# Variants of a minibinder against acyl-CoA thioesterase YneP

The target is the bacterial acyl-CoA thioesterase YneP.

Target sequence: MRQNSFSFRVRYGETDQMGIVYHGNYAQYLEMGRVEWLRALGVTYKSMEENGIMLPVISLHIDYKKSALYDDLITVETTLKKQPLVKIEFDYKIYNETKELLAEANTVLAFMDKHTNRPLKCPDYIFEKINF

Starting binder sequence: QTAELEVLDEEVFEDEKRDGTMLYIDGEVTVTDENGETETLPFFLLMFFQRDENGELSEDPYIAYSVDADSKYVAAASAAVEAYAEERAAERLQ

The predicted pose of the binder on its target:
């Protein structure tokens, strides 16, 4: 599985005084997208943490194209960009209900040991589920 | 600002599932700022050299690392680790 889509309504608290989604909230939207991408693979962030694995964001890039507004139904399309050997990288496209592109993004995440903070390779049970 | 890197431990092993060689490095970076103040930060580095279709190790390994994020010198230390990883990539597991 390389792509997953997840949709939600923009909440009032996510918008600024102009009624527009504050740009910093897009990072959380990307997180929702990749969390659901992993869940569709059968992997939850909670289960990874319980197995002593953290998945911190190493880099984040967002290109803002068009504003999102309170109560918009938006869709985060999350795509696995590369085979995850020691890092996992996602591309994102965010659309509104009329299929207008609101943003494009990319994240790179590293697998880390929760207790030692040492980098890990992509866990075997995750790596084996990915058909790249 | 200058940064000096020291390798304290190194492990190399084959990863059959990913068809390549893993390099794990533990070490320290000592950062000296423009006022002469210094701090030594531990780092961990993982590099993976994947084999190509000819069985040769890639010159462009996959890299992940960590440095103590609570230091004001984390950016300088990170840059030093990245520079070391690039140099090590050119040497292929030296």
């Amino acid at each position: 599985m390389r792509q997953n889509s997840f949709s939600f309504r923009v909440r009032y608290g996510e918008t600024d005084q102009m009624g527009i989604v504050y740009h910093g909230n897009y990072a959380q939207y990307l997180e929702m997208g990749r969390v659901e991408w992993l869940r569709a693979l059968g992997v939850t962030y909670k289960s990874m943490e319980e197995n002593g694995i953290m998945l911190p964001v190493i880099s984040l890039h967002i290109d803002y194209k068009k504003s999102a507004l309170y109560d918009d139904l938006i869709t985060v399309e999350t795509t696995l960009k590369k085979q995850p050997l020691v890092k996992i990288e996602f591309d994102y496209k965010i659309y509104n209900e009329t299929k207008e592109l609101l943003a494009e993004a990319n994240t790179v995440l590293a697998f880390m040991d929760k207790h030692t903070n040492r980098p890990l390779k992509c866990p075997d049970y995750i790596f084996e589920k990915i058909n790249f | 600002q200058t940064a000096e890197l020291e390798v304290l431990d190194e492990e190399v092993f084959e990863d059959e599932k990913r068809d390549g060689t893993m390099l794990y490095i533990d070490g320290e970076v000592t950062v000296t700022d423009e006022n002469g103040e210094t701090e030594t930060l531990p780092f961990f580095l993982l590099m993976f050299f994947q084999r190509d279709e000819n069985g040769e190790l890639s010159e462009d390994p996959y890299i992940a690392y960590s440095v103590d994020a609570d230091s004001k010198y984390v950016a300088a230390a990170s840059a030093a680790v990245e520079a070391y990883a690039e140099e090590r990539a050119a040497e292929r597991l030296q």

All structures and outcomes here are computed predictions rather than measurements, and real binding may differ.

## The binder's sheet and loops

Problem: The starting design is the first template, the best design so far. It has no reliable placement on the target, so the partners of its third-strand F44 are unknown. What does F44W do?

Solution: The mutation is expected to hurt, and F44 stays. The variant cannot be placed reliably either, so contacts offer no explanation.

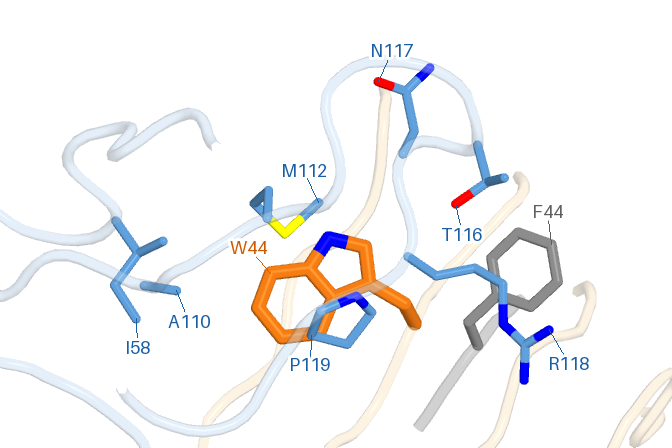
F44W near target M112, R118 and P119, with the old side chain gray, the new one orange and target residues blue. The close-ups each come from a single predicted structure, whose polar contacts are dashed; some don't hold up in repeat predictions, and the text doesn't count them.

Problem: Binder R18 lies in a loop, also without known partners. How does R18M fare?

Solution: It is predicted to boost binding greatly and becomes the template. The binder now takes a defined position, with M18 against target L85, K121, C122 and F127. A flexible, nonpolar methionine probably suits this largely hydrophobic patch, where arginine would bring positive charge close to the target lysine.

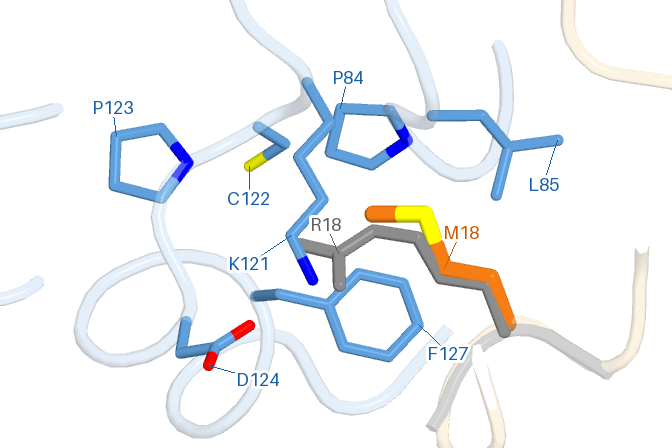
R18M with target L85, K121, C122 and F127.

Problem: Besides M18 in that patch, the binder has second-strand M22 against target K121, and F44 against target R118 and P119. What follows from M18L+M22T+F44T?

Solution: This variant underperforms badly in silico and is dropped. Binder L18 keeps target K121 and F127 but loses L85 and C122. Binder T22 hydrogen-bonds to target K121, T44 keeps the phenylalanine's partners, and K17 and Y24 gain contacts. Leucine's shorter reach or the smaller surface of T44 may be responsible, but neither is tested alone.

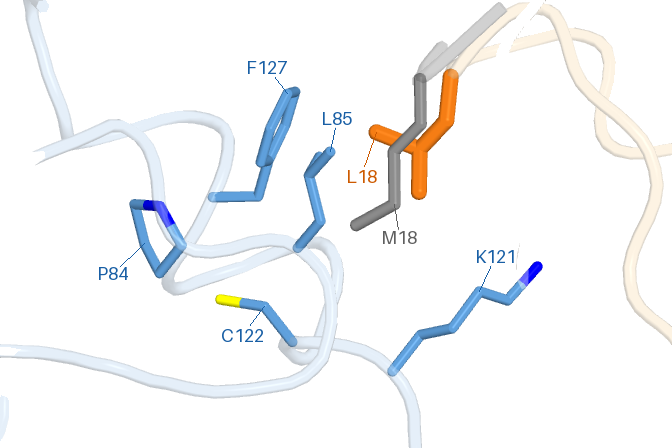
M18L with target L85, K121, C122 and F127.

Problem: Binder D68 sits in a loop and makes no lasting contact with the target. Does D68Q matter?

Solution: It is predicted to impair binding, so the template stands. Glutamine finds no steady partner either, and the contacts leave the result unexplained.

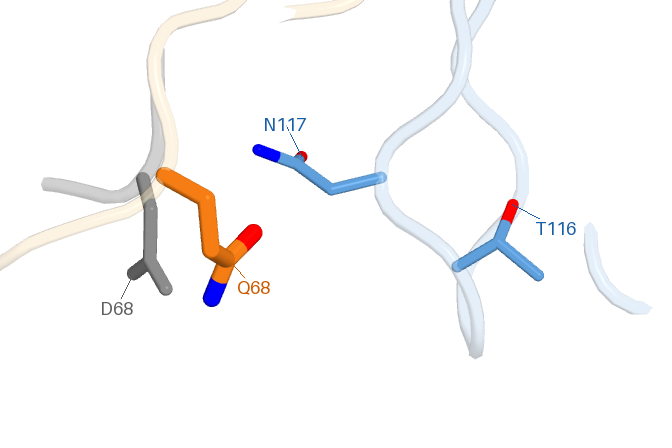
D68Q with target T116 and N117.

## Around target L85 and R118

Problem: Q50, on the binder's third strand, only grazes target L85. What is the effect of Q50M?

Solution: The change is predicted to diminish binding and is not kept. Yet M50 now rests on target L85, while binder D15 and K17 reach target K121 and D124, respectively. These gains do not explain the decline, a reminder that added contact need not mean a better design.

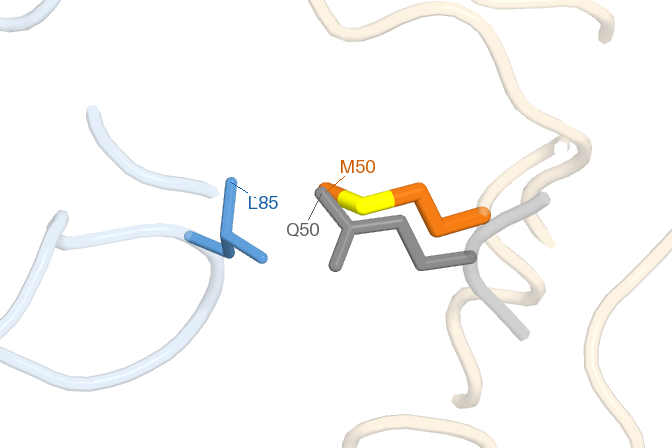
Q50M beside target L85.

Problem: D26, on the binder's second strand, forms a salt bridge with target R118. How does D26Y compare with the template?

Solution: It is expected to hurt severely, and D26 stays. The binder no longer has a dependable position on the target. Tyrosine removes the negative charge and adds a bulky ring, so lost pairing with the arginine, crowding or both are plausible causes.

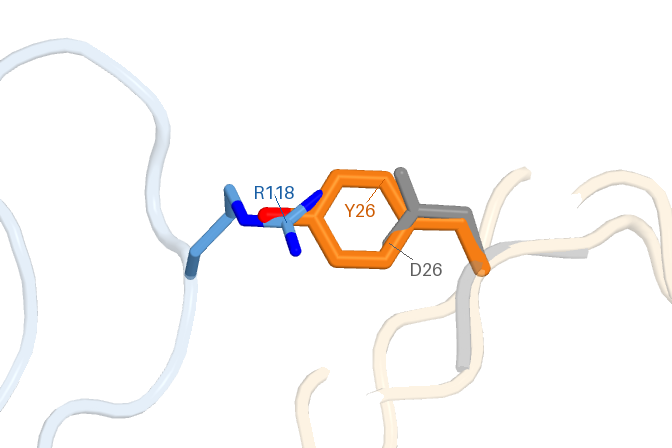
D26Y, overlaid on the earlier design's pose, beside target R118.

Problem: Y62, on the binder's fourth strand, leans against target L85. What happens with Y62E?

Solution: The variant outperforms the template in silico and replaces it. E62 forms a salt bridge with target K82, hydrogen-bonds to the backbone of target L85, V86 and K87, and lies against L85 and V86. Binder D15, K17 and Y24 also gain contacts. A carboxylate can accept hydrogen bonds from backbone NH groups while attracting a nearby lysine, which probably explains its fit to this target loop.

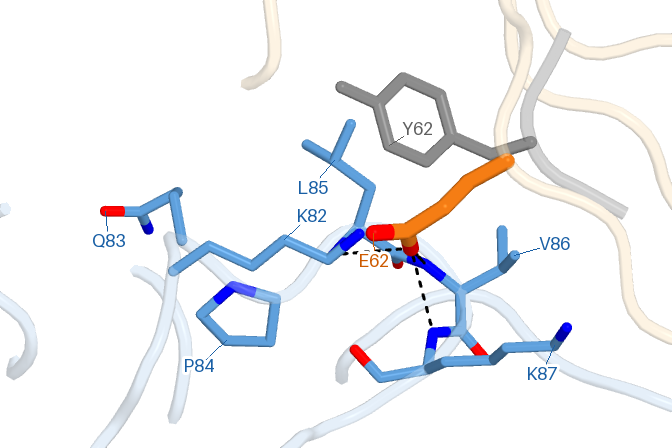
Y62E with the target segment from K82 to K87.

Problem: With E62 in place, binder D68 still lacks a steady target partner. What does D68Q do in this setting?

Solution: Predicted binding is about the same, and the template is retained. Q68 remains unengaged. Elsewhere, binder K17 trades contact with target E128 for a salbridge-forming position at target D124, and binder A64 leaves target V86. The earlier penalty for D68Q apparently depends on the surrounding design.

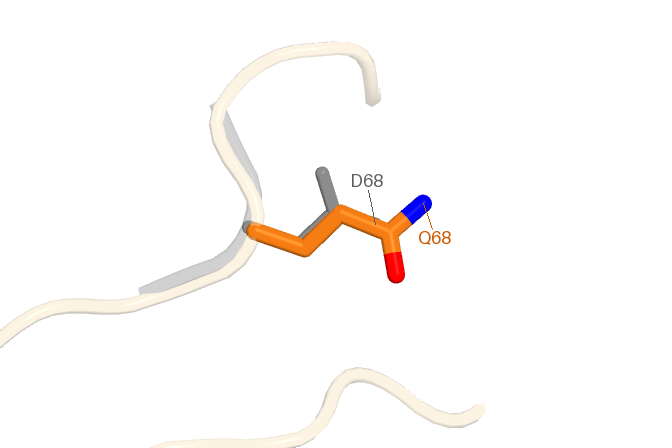
D68Q, with no target residue near enough to draw.

Problem: F48, on the binder's third strand, touches target L85. How does F48L perform?

Solution: It is expected to make little difference, and F48 stays. Leucine keeps the contact, suggesting that a ring is not required. Binder S66 gains contact with target M112, while binder E62 loses its salt bridge to target K82 and its hydrogen bond to the L85 backbone. Those particular links may therefore be dispensable.

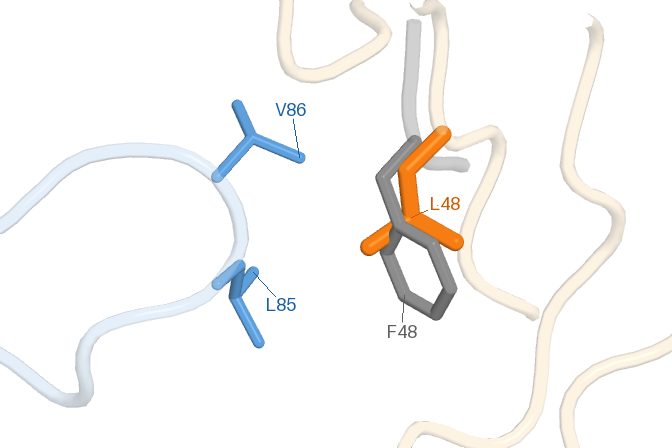
F48L with target L85 and V86.

Problem: In the template, binder E62 pairs with target K82 and holds the backbone of target L85, V86 and K87. What comes of E62K?

Solution: A large loss of binding is predicted, so E62 remains. The variant has no trustworthy placement. Lysine's charged tip cannot accept backbone hydrogen bonds and would face target K82 with a like charge, a likely mismatch on both grounds.

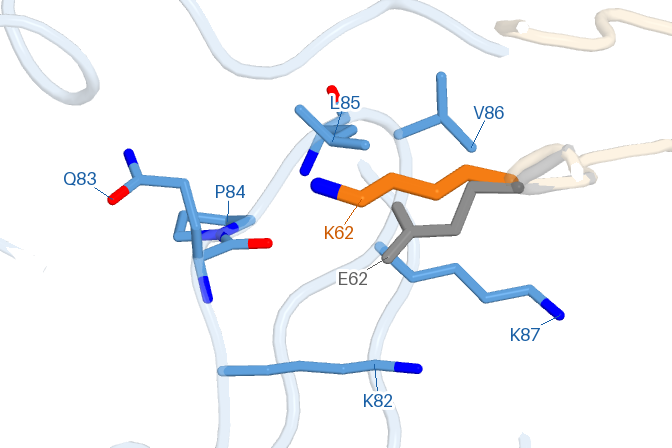
E62K, overlaid on the earlier design's pose, with target K82 through K87.

## Target K121 and the surrounding surface

Problem: Binder M22 touches target K121, whereas first-strand F13 and loop residue D68 of the binder have no lasting target contacts. How does F13E+M22S+D68Q fare?

Solution: The combination is predicted to improve binding, and all its mutations enter the template. E13 forms a salt bridge with target K121, which S22 only brushes and binder F48 now touches. Binder D15 no longer packs against that lysine or sits near the like-charged target D124, and binder Y24 loses a hydrogen bond to the target P119 backbone. Better charge matching is a plausible reason, although no single mutation can take the credit.

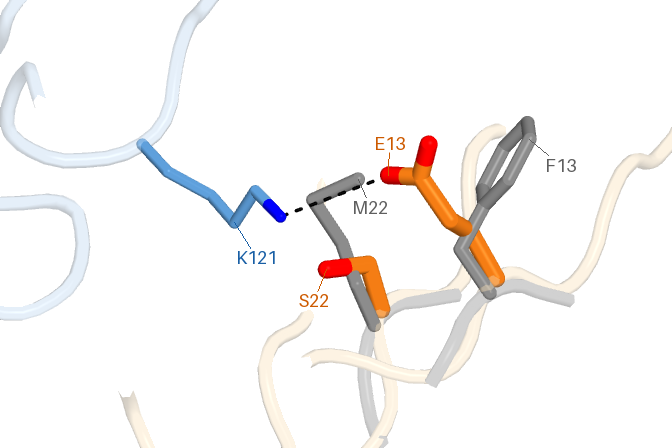
M22S and F13E around target K121.

Problem: In this template, binder Q50 rests on target L85. What does Q50E change?

Solution: The variant runs about level with the template in silico and is not adopted. E50 makes the same contact. Glutamate and glutamine are similar in shape, and the added charge seems to matter little here.

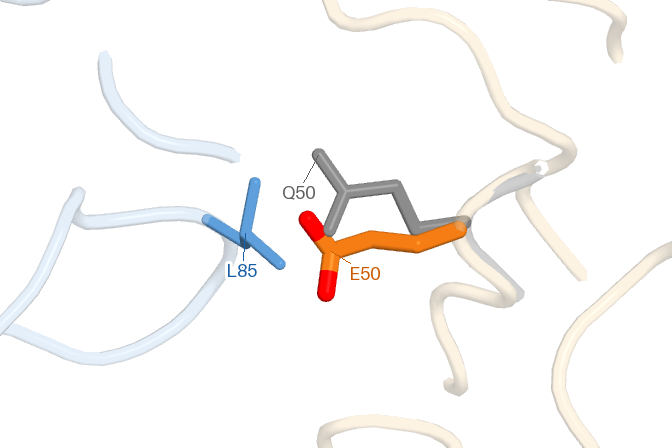
Q50E beside target L85.

Problem: Binder F44 covers target R118 and P119, and its strand neighbor L46 nestles among target V86, P119, L120 and K121. Binder E62 engages target K82 and L85 through K87. What is the result of F44M+L46F+E62S?

Solution: Together they are predicted to diminish binding sharply, and none is kept. M44 loses target P119, while F46 keeps the leucine's partners. S62 still touches target L85 and V86, but without glutamate's polar bonds. Binder E13 and F48 also lose target K121, although K17 and Q50 gain contacts. Serine may be too short, or F46 may displace its neighbors, but the effects cannot be separated.

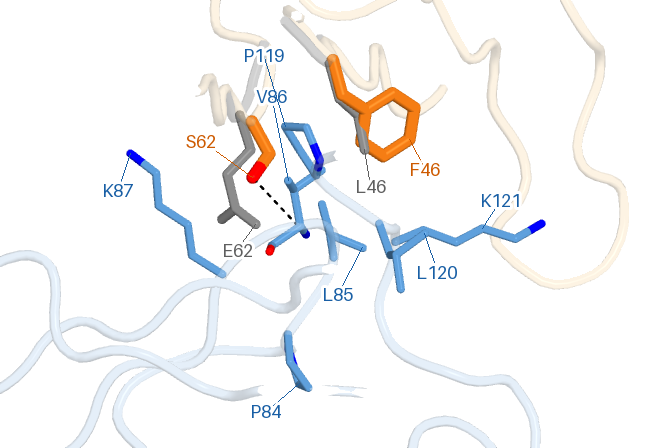
L46F and E62S with target P84 through K87 and P119 through K121.

Problem: On the binder's first strand, E13 and D15 form salt bridges with target K121. On its fourth, S66 hydrogen-bonds to the backbone of target N117. What does E13K+D15E+S66D do?

Solution: It underperforms by a wide margin in silico, leaving the template unchanged. No reliable complex emerges, so any reason is tentative. K13 may repel target K121, and a charged D66 cannot donate a hydrogen bond as serine can. D15E keeps the charge but alters its reach.

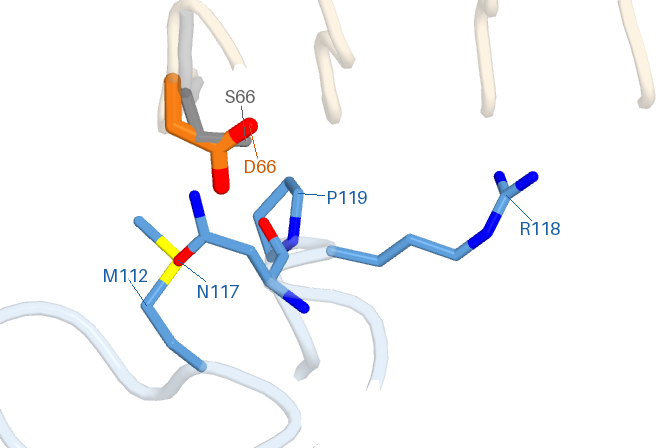
S66D, overlaid on the earlier design's pose, with target M112, N117, R118 and P119.

Problem: Binder D15 pairs with target K121. What is the effect of D15L alone?

Solution: The mutation is expected to hurt, and D15 stays. Leucine lies against the lysine but cannot form a salt bridge. Binder E13, L46 and F48 also lose contact with target K121, suggesting that the aspartate helps hold it where its other partners can reach.

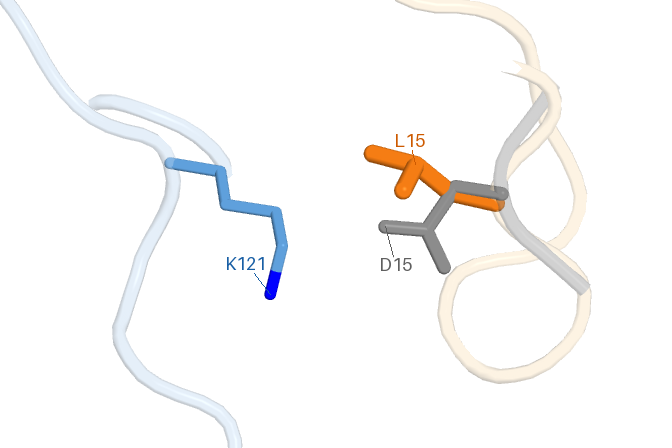
D15L beside target K121.

## Target E128 and other interface sites

Problem: Binder loop residue K17 forms a salt bridge with target E128, and binder D26 does so with target R118. L45, on the binder's third strand, skims target P119. How does K17A+D26A+L45R compare?

Solution: It is predicted to impair binding greatly and is set aside. A17 only grazes target F127, A26 has no steady partner, and R45 remains marginal at target P119. Binder E11 and Y24 pick up target R118, while binder D15 approaches the like-charged target D124. The lost salt bridges are a likely cause, consistent with D26Y, though R45 may contribute.

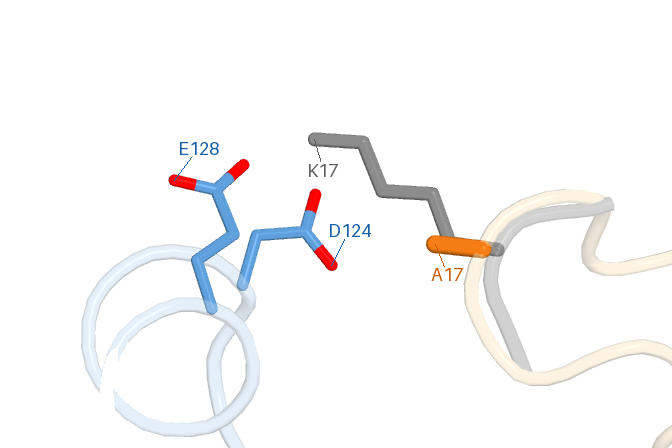
K17A with target D124 and E128.

Problem: Binder K17 pairs with target E128, binder F44 covers target R118 and P119, and binder E62 engages target K82 and L85 through K87. What happens with K17H+F44H+E62L?

Solution: This set is expected to hurt substantially, so the template stands. H17 touches target F127 and E128 without a salt bridge, and H44 loses target P119. L62 keeps only nonpolar contact with target L85 and V86, and binder M18 and F48 shift their contacts. Packing probably fails to replace the lost polar bonds, though each mutation's share is unknown.

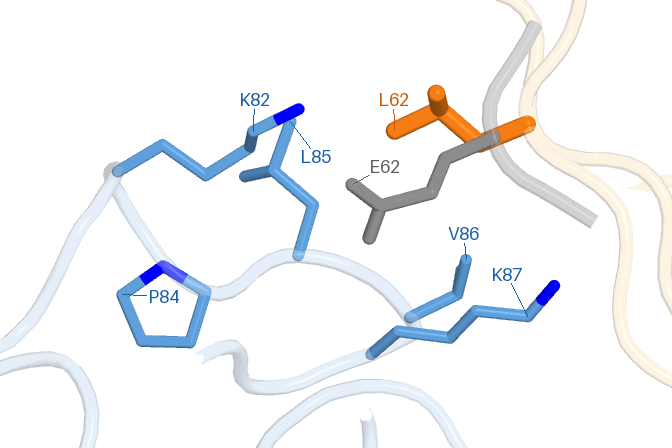
E62L with target K82 and P84 through K87.

## The whole interface

The best design overall carries F13E+R18M+M22S+Y62E+D68Q. It far outperforms the start in silico, and its interface is predicted with confidence.

Final binder sequence: QTAELEVLDEEVEEDEKMDGTSLYIDGEVTVTDENGETETLPFFLLMFFQRDENGELSEDPEIAYSVQADSKYVAAASAAVEAYAEERAAERLQ

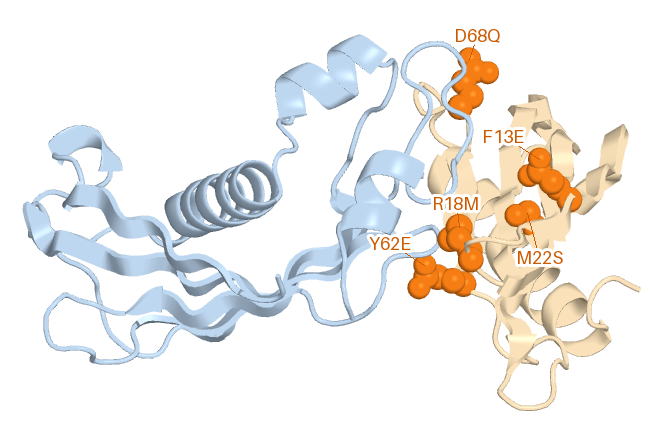
The final complex, with the target pale blue, the binder pale orange and side chains that differ from the start as orange spheres.

The predictions favor a nonpolar center bordered by matched charges. Methionine at binder position 18, against target L85, K121 and F127, gives the largest predicted gain. Binder F44, L46 and F48 cover target L85, V86 and R118 through K121. Leucine is tolerated at 48, whereas every variant replacing F44 fares worse, mostly alongside other mutations.

Around this center, the predictions favor glutamate at binder position 62 for the backbone of target L85 through K87, acidic residues at 13 and 15 for target K121, and aspartate at 26 for target R118. Binder K17 pairs with target E128, and binder S66 bonds to target N117, though these positions, like 13 and 46, are tested only in combinations. Binder I63 adds a backbone hydrogen bond with target K87.

They disfavor positive charges facing the target's lysines, nonpolar or aromatic replacements for the paired acidic residues, and methionine at binder position 50, even though it adds contact.